The target is a DUF1801 domain-containing protein from Pseudomonadota.

Target sequence: MAAKSIEHWLEDIRLLNEEGHSLAVALRALLQRQFQPLEEEIKYGGLLFASGPHFCGVFVYRQHVSLEFGHGAAIADALGLLEGSGKLRRHLKLRSLDDIASKQVAHYLALGLAAAQSAEGPP

Starting minibinder sequence: QEEEEEEEEEKEELEEFLETEEVKEAIELYKERIAKSKNREEAMEIMLEFLQRLFYLSDEEFSVEAVAEVLAEYFGQFFSYETLLYLAELAKQ

Backbone model:
């Protein structure tokens, strides 16, 4: 069972959902600009990100992209845009590039990292 | 008797989780990938990946027994309960 490269994964999602591919590329670029250091890996069929702790992942579906936050329940969601009913996990549902701005993805990414850092406790 | 009630509650919670949009769409995608696989070994690798995603998205809340039992309803055309249990055990670290 071989790990899939990010390049291979991007080609697979392009065939699945062209708009989702554009979203995944844009999200990746945003994350790379916003966080230093940033680690990326393909796991569970999605692209996961860490800056210290893992804090979000990108999963592409036929009609949308899910930006998952493993500690999303700890986010003080004043805008009310997070979806999900789990005890810990929340996500943003994205359908087009415009959603990156309109759903304030950069804001939620910062909150998601802060939530993940708090869950790990002090060093 | 308390164990039996806890197991039934766990399966009901899992069924509700599987009906969430993100998991339902994942089930549909993975069923298609399994159906298109070239052999059983590839089909089992695809199923293992789905189980890994399921445990990730549920934060490992559900037991391997509950997962195998409930998923037999969704993937039973491809895998027996025993195979699903084996794969679920392998997926859950």
């Amino acid at each position: 069972m071989a790990a899939k490269s990010i390049e291979h994964w991007l080609e697979d999602i392009r065939l699945l959902n062209e708009e989702g591919h554009s979203l995944a590329v844009a999200l990746r670029a945003l994350l790379q600009r916003q966080f230093q250091p940033l680690e990326e890996e393909i796991k569970y069929g999605g692209l996961l990100f860490a800056s210290g702790p893992h804090f979000c992942g990108v999963f592409v579906y036929r009609q949308h992209v899910s930006l998952e936050f493993g500690h999303g329940a700890a986010i003080a969601d004043a805008l009310g845009l997070l979806e999900g009913s789990g005890k810990l996990r929340r996500h943003l549902k994205l359908r087009s590039l415009d959603d990156i701005a309109s759903k304030q993805v950069a804001h939620y990414l910062a909150l998601g990292l802060a939530a993940a850092q708090s869950a790990e406790g002090p060093p | 008797q308390e164990e039996e009630e806890e197991e039934e509650e766990e399966k009901e919670e899992l069924e509700e989780f599987l009906e969430t949009e993100e998991v339902k769409e994942a089930i549909e995608l993975y069923k298609e990938r399994i159906a298109k696989s070239k052999n059983r070994e590839e089909a089992m690798e695809i199923m293992l990946e789905f189980l890994q995603r399921l445990f990730y998205l549920s934060d490992e809340e559900f037991s391997v027994e509950a997962v195998a039992e409930v998923l037999a309803e969704y993937f039973g055309q491809f895998f027996s309960y025993e195979t699903l249990l084996y794969l679920a055990e392998l997926a859950k670290q």

All structures and binding effects here are computed rather than measured.

Candidate 1 changes the binder's L to V at position 57 and D to P at position 59. L57 rests against target E68, while D59 touches target L88 and forms a salt bridge with target R89. Is the prediction affinity-enhancing, affinity-reducing or affinity-neutral?

Result: Strongly affinity-reducing, as predicted, with no reliable binding pose. Proline cannot keep the salt bridge and may distort the loop, though valine could also contribute. The starting design remains the running best.

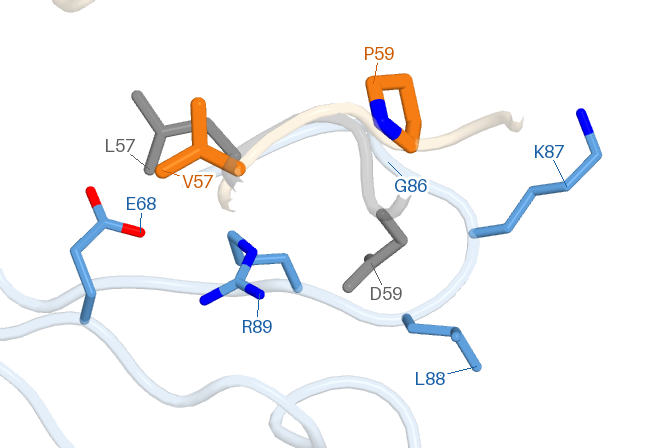
Mutations at binder positions 57 and 59, overlaid on the earlier pose, with old side chains gray, new ones orange and target residues, including E68, L88 and R89, blue. Only one of the repeated predictions is pictured each time, with dashes for its possible hydrogen bonds; only those that persist from model to model count as bonds in the text.

Candidate 2 changes E to Q at position 21, which pairs with target K93, and L to D at position 29, which lies against target L16, Y61 and R62. Is predicted binding gained or reduced?

Result: Reduced. Q21 only grazes target K93, and D29 trades its packing for a salt bridge with target R62, apparently too little compensation.

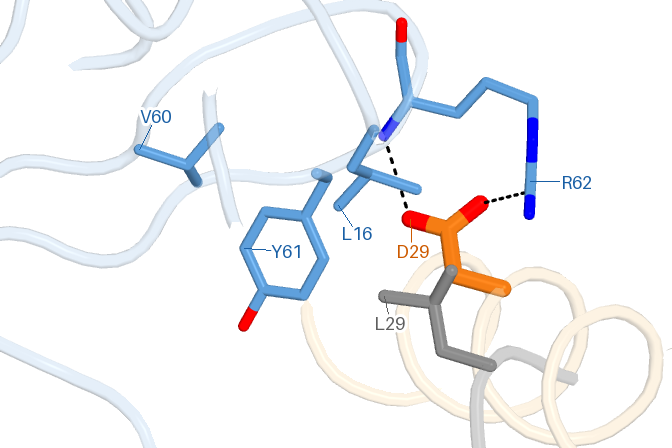
L to D at position 29, near target L16, Y61 and R62.

Candidate 3 changes L to M at positions 29 and 48. L29 contacts target L16, Y61 and R62, and L48 contacts target M1. Gain, loss or no real change in predicted binding?

Result: No real change. M29 keeps target Y61 and R62, and M48 brushes target M1. Another hydrophobic side chain seems adequate, but neutral candidates are not carried forward.

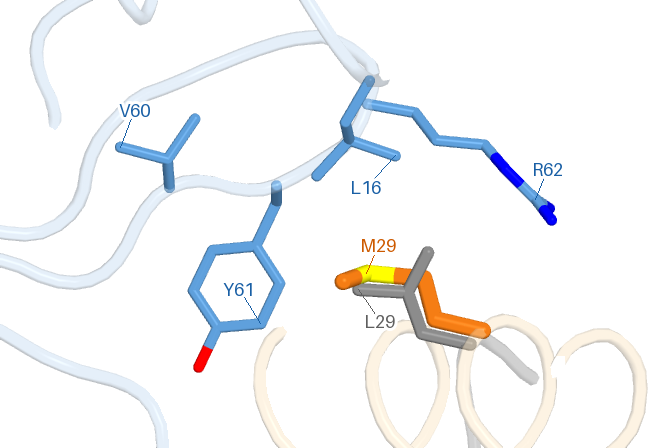
L to M at position 29, near target L16, Y61 and R62.

Candidate 4 changes E to Q at position 21, the partner of target K93, and E to D at position 45, which grazes target M1. How would you categorise the predicted effect on affinity?

Result: Affinity-neutral in the model. Q21 hydrogen-bonds to target K93, and D45 has no lasting contact. This suggests that D29 is the main liability in candidate 2.

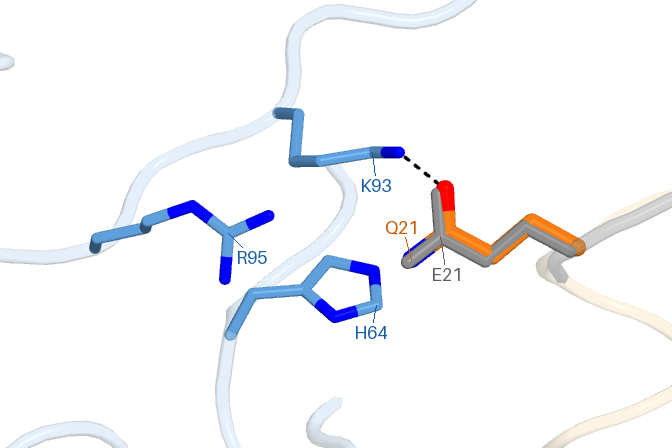
E to Q at position 21, near target H64 and K93.

Candidate 5 changes E to Y at position 21 and R to F at position 53. E21 pairs with target K93. R53 lies against target Y44 and F59, hydrogen-bonding to target Y61 and the backbone of Y44 and G45. Is predicted binding gained or reduced?

Result: Greatly reduced. Y21 rests on target K93 and F53 on target Y44 and F59, but their polar bonds disappear, as does the one from binder E25 to target H64. Packing alone seems a poor substitute.

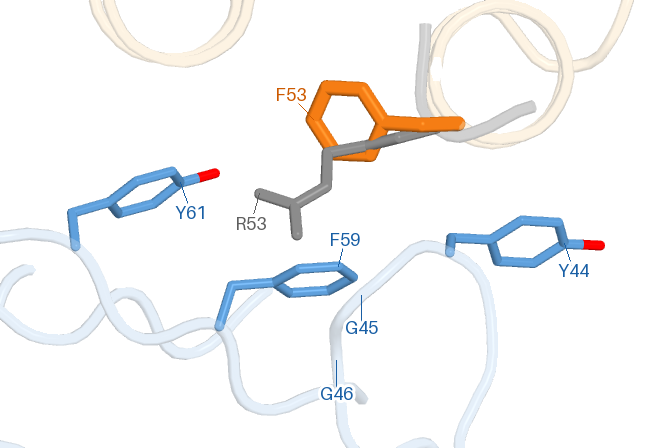
R to F at position 53, near target Y44, G45 and F59.

Candidate 6 changes E to K at position 22 and L to I at position 29. E22 hydrogen-bonds to target H64 and H91, close to the target's like-charged E68. L29 touches target L16, Y61 and R62. Gain, loss or no real change in modelled binding?

Result: No real change. I29 preserves the packing. K22 gains a salt bridge with target E68 but loses the histidine bonds and approaches the target's positive R89, effects that may cancel.

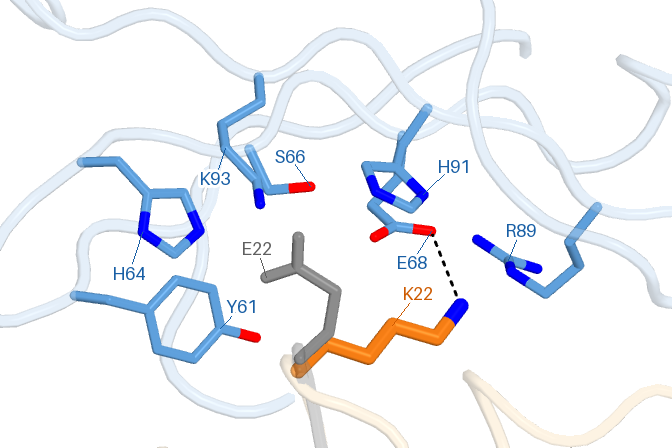
E to K at position 22, near target H64, E68, R89 and H91.

Candidate 7 changes E to L at position 49, which brushes target Y44 and G45, and L to P at position 57, which meets target E68. Should predicted affinity be enhanced, reduced or unaffected?

Result: Reduced. The binder adopts a different pose, and neither new residue holds a target contact. Proline lacks the backbone hydrogen that helices use for bonding, so it may disturb helix 3.

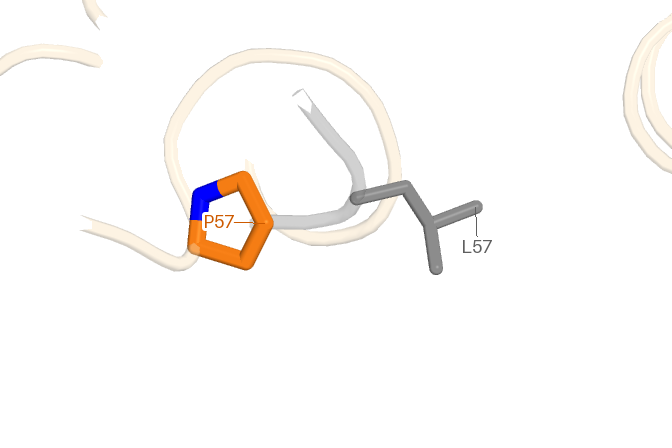
L to P at position 57, with the old binder overlaid on the new pose.

Candidate 8 changes E to L at position 21, which pairs with target K93, and E to A at position 22, which bonds to target H64 and H91. Is computed binding gained or reduced?

Result: Reduced. L21 touches target H64 and K93, and A22 touches target Y61. Nonpolar contacts probably cannot replace the bonds to this polar patch.

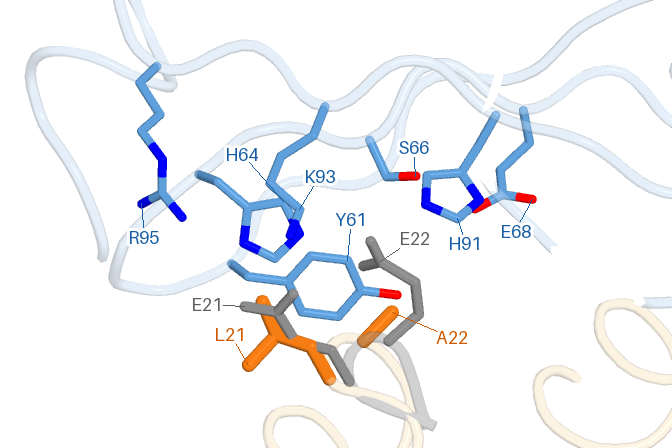
E to L at position 21 and E to A at position 22, near target H64, H91 and K93.

Candidate 9 changes E to W at position 32 and Y to W at position 56. E32 forms a salt bridge with target R62. Y56 sits among target Y44, L48, F59 and R89, bonding to that arginine through both side chain and backbone. Gain, loss or no real change in predicted binding?

Result: No real change. W32 leans on target L16 and R62, while W56 keeps the backbone bond and the packing, except with target L48. Another aromatic ring seems acceptable there.

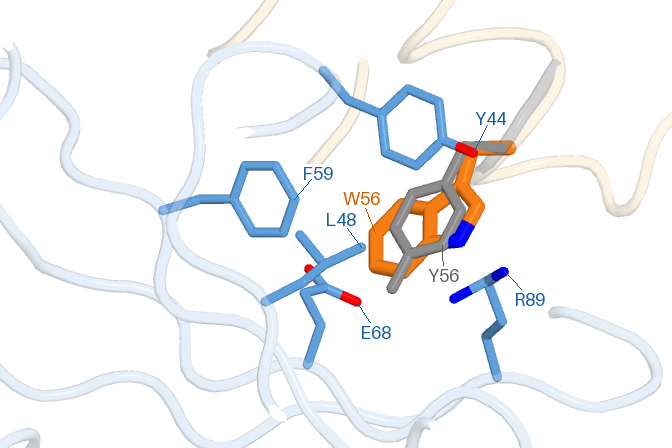
Y to W at position 56, near target Y44, F59 and R89.

Candidate 10 changes Y to W at position 30, which grazes target Y44 and G45, and E to D at position 61, which pairs with target K87. Which category fits the predicted affinity?

Result: Strongly affinity-reducing in the model. Neither new residue keeps a target contact. Binder L29 leaves target L16, and binder D59 gains contacts with target G86 and K87 but loses its salt bridge. Aspartate may be too short, or tryptophan may crowd the binder's helices.

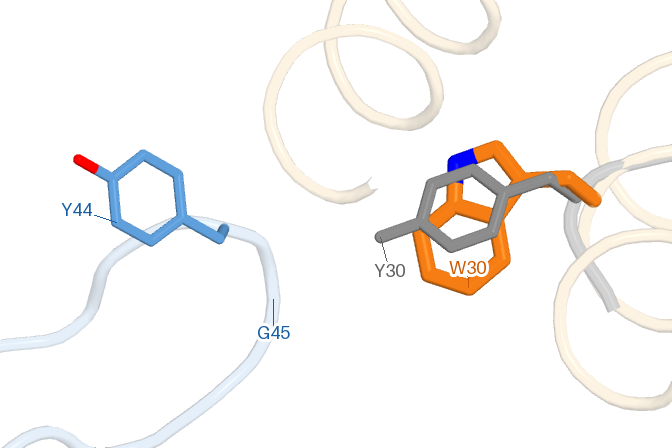
Y to W at position 30, near target Y44 and G45.

Candidate 11 changes E to D at position 21 and E to S at position 25. E21 pairs with target K93, while E25 touches target Y61 and bonds to target H64. Is predicted binding gained or reduced?

Result: Gained, and this becomes the running best. D21 keeps the salt bridge, S25 still touches target Y61, and binder D59 now packs against target R89. Less crowding of negative charge may help, though the contacts offer no clear explanation.

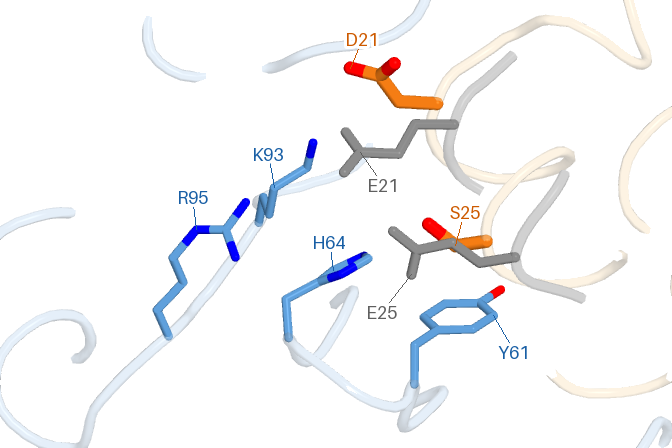
E to D at position 21 and E to S at position 25, near target Y61, H64 and K93.

Candidate 12 changes E to Q at position 32, the partner of target R62, and R to Q at position 53, which engages target Y44, G45, F59 and Y61. Gain, loss or no real change in computed binding?

Result: Loss. Q32 replaces the salt bridge with a hydrogen bond. Q53 retains target Y44 and F59 but loses the bonds to target G45 and Y61. Lost charge and shorter reach are plausible causes.

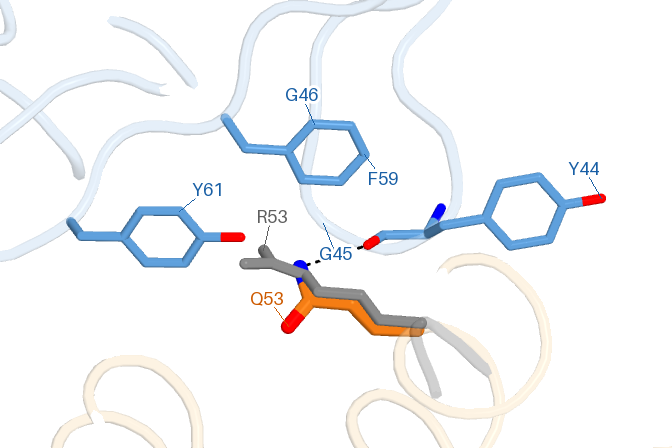
R to Q at position 53, near target Y44, G45 and Y61.

Candidate 13 changes E to K at position 22, now bonded to target H64, S66 and H91, and L to H at position 57, which touches target E68. How would you categorise the predicted affinity change?

Result: Strongly affinity-reducing in the model, although K22 pairs with target E68 and H57 contacts target F59, E68 and R89. Binder positions 22, 53 and 56 all lose hydrogen bonds. Since candidate 6 tolerates K22, histidine or the changed background may be responsible.

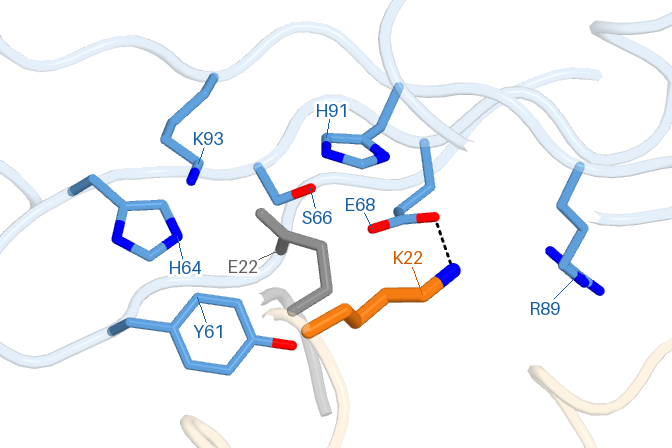
E to K at position 22, near target H64, S66, E68 and H91.

Candidate 14 changes Q to A at position 52, which now only brushes target Y44, and L to M at position 57, which rests on target E68. Is modelled binding gained or reduced?

Result: Gained, making this the running best. A52 settles against target Y44, and M57 lightly touches target Y61, E68 and R89. Binder R53 exchanges its bonds to the target backbone for a salt bridge with target E68. The smaller alanine and flexible methionine may together allow this rearrangement.

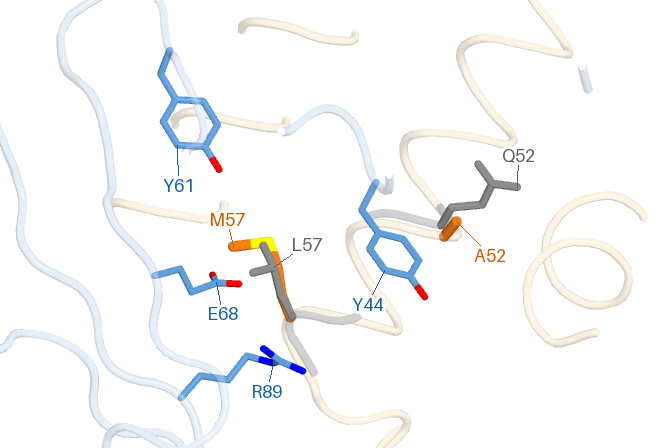
Q to A at position 52 and L to M at position 57, near target Y44 and E68.

Candidate 15 changes Y to Q at position 56, which lies against target Y44 and R89, and V to P at position 64, which has no lasting target contact. Gain, loss or no real change in predicted binding?

Result: A large loss. The pose shifts, and neither new residue holds the target. Removing the ring, putting proline in helix 4, or both could explain it.

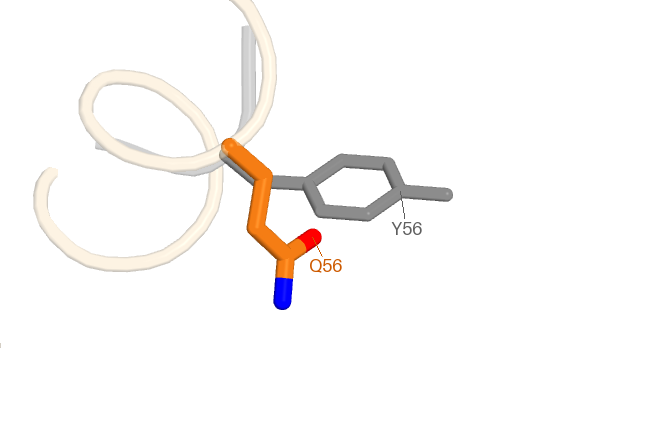
Y to Q at position 56, with the old binder overlaid on the new pose.

Candidate 16 changes E to A at position 28 and Y to E at position 86, neither in sustained contact with the target. Is the prediction affinity-enhancing, affinity-reducing or affinity-neutral?

Result: Affinity-neutral in the model, probably because both positions stay clear of the target. Binder D59 adds contacts with target G86 and K87 without evident benefit.

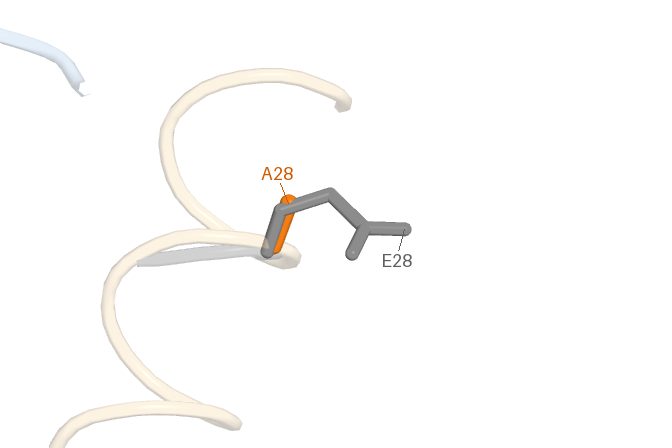
E to A at position 28 of the binder.

The overall best is candidate 14, predicted to bind far better than the start. It carries E to D at position 21, E to S at position 25, Q to A at position 52 and L to M at position 57.

Final sequence: QEEEEEEEEEKEELEEFLETDEVKSAIELYKERIAKSKNREEAMEIMLEFLARLFYMSDEEFSVEAVAEVLAEYFGQFFSYETLLYLAELAKQ

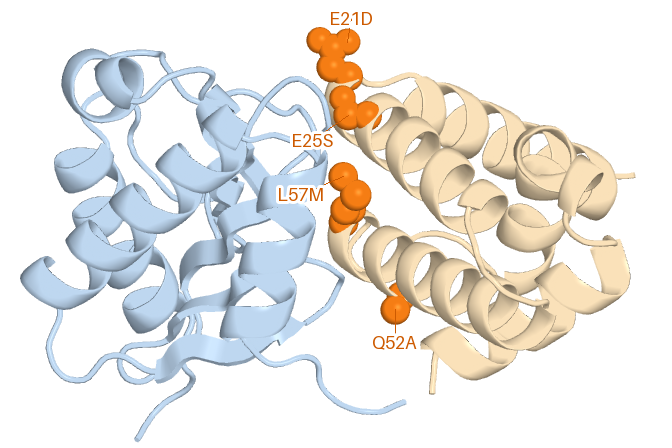
The final complex, with the target pale blue, the binder pale orange and mutated side chains as orange spheres.

On binder helix 2, the predictions favor an acidic or polar residue at 21 for target K93, a hydrogen-bond acceptor at 22 for target H64, S66 and H91, and a small serine at 25 against target Y61. Position 29 suits a hydrophobic side chain near target L16, while 32 can meet target R62 through charge or packing.

On helix 3 and the following loop, they favor alanine at 52 with methionine at 57, arginine at 53 for target Y44, F59, Y61 and E68, an aromatic ring at 56, and aspartate at 59 for target R89. Because the mutations come in pairs, these individual preferences are inferences. The predictions discourage prolines in or between helices 3 and 4, aspartate at 29, making both 21 and 22 nonpolar, replacing R53, and combining W30 with D61 or K22 with H57.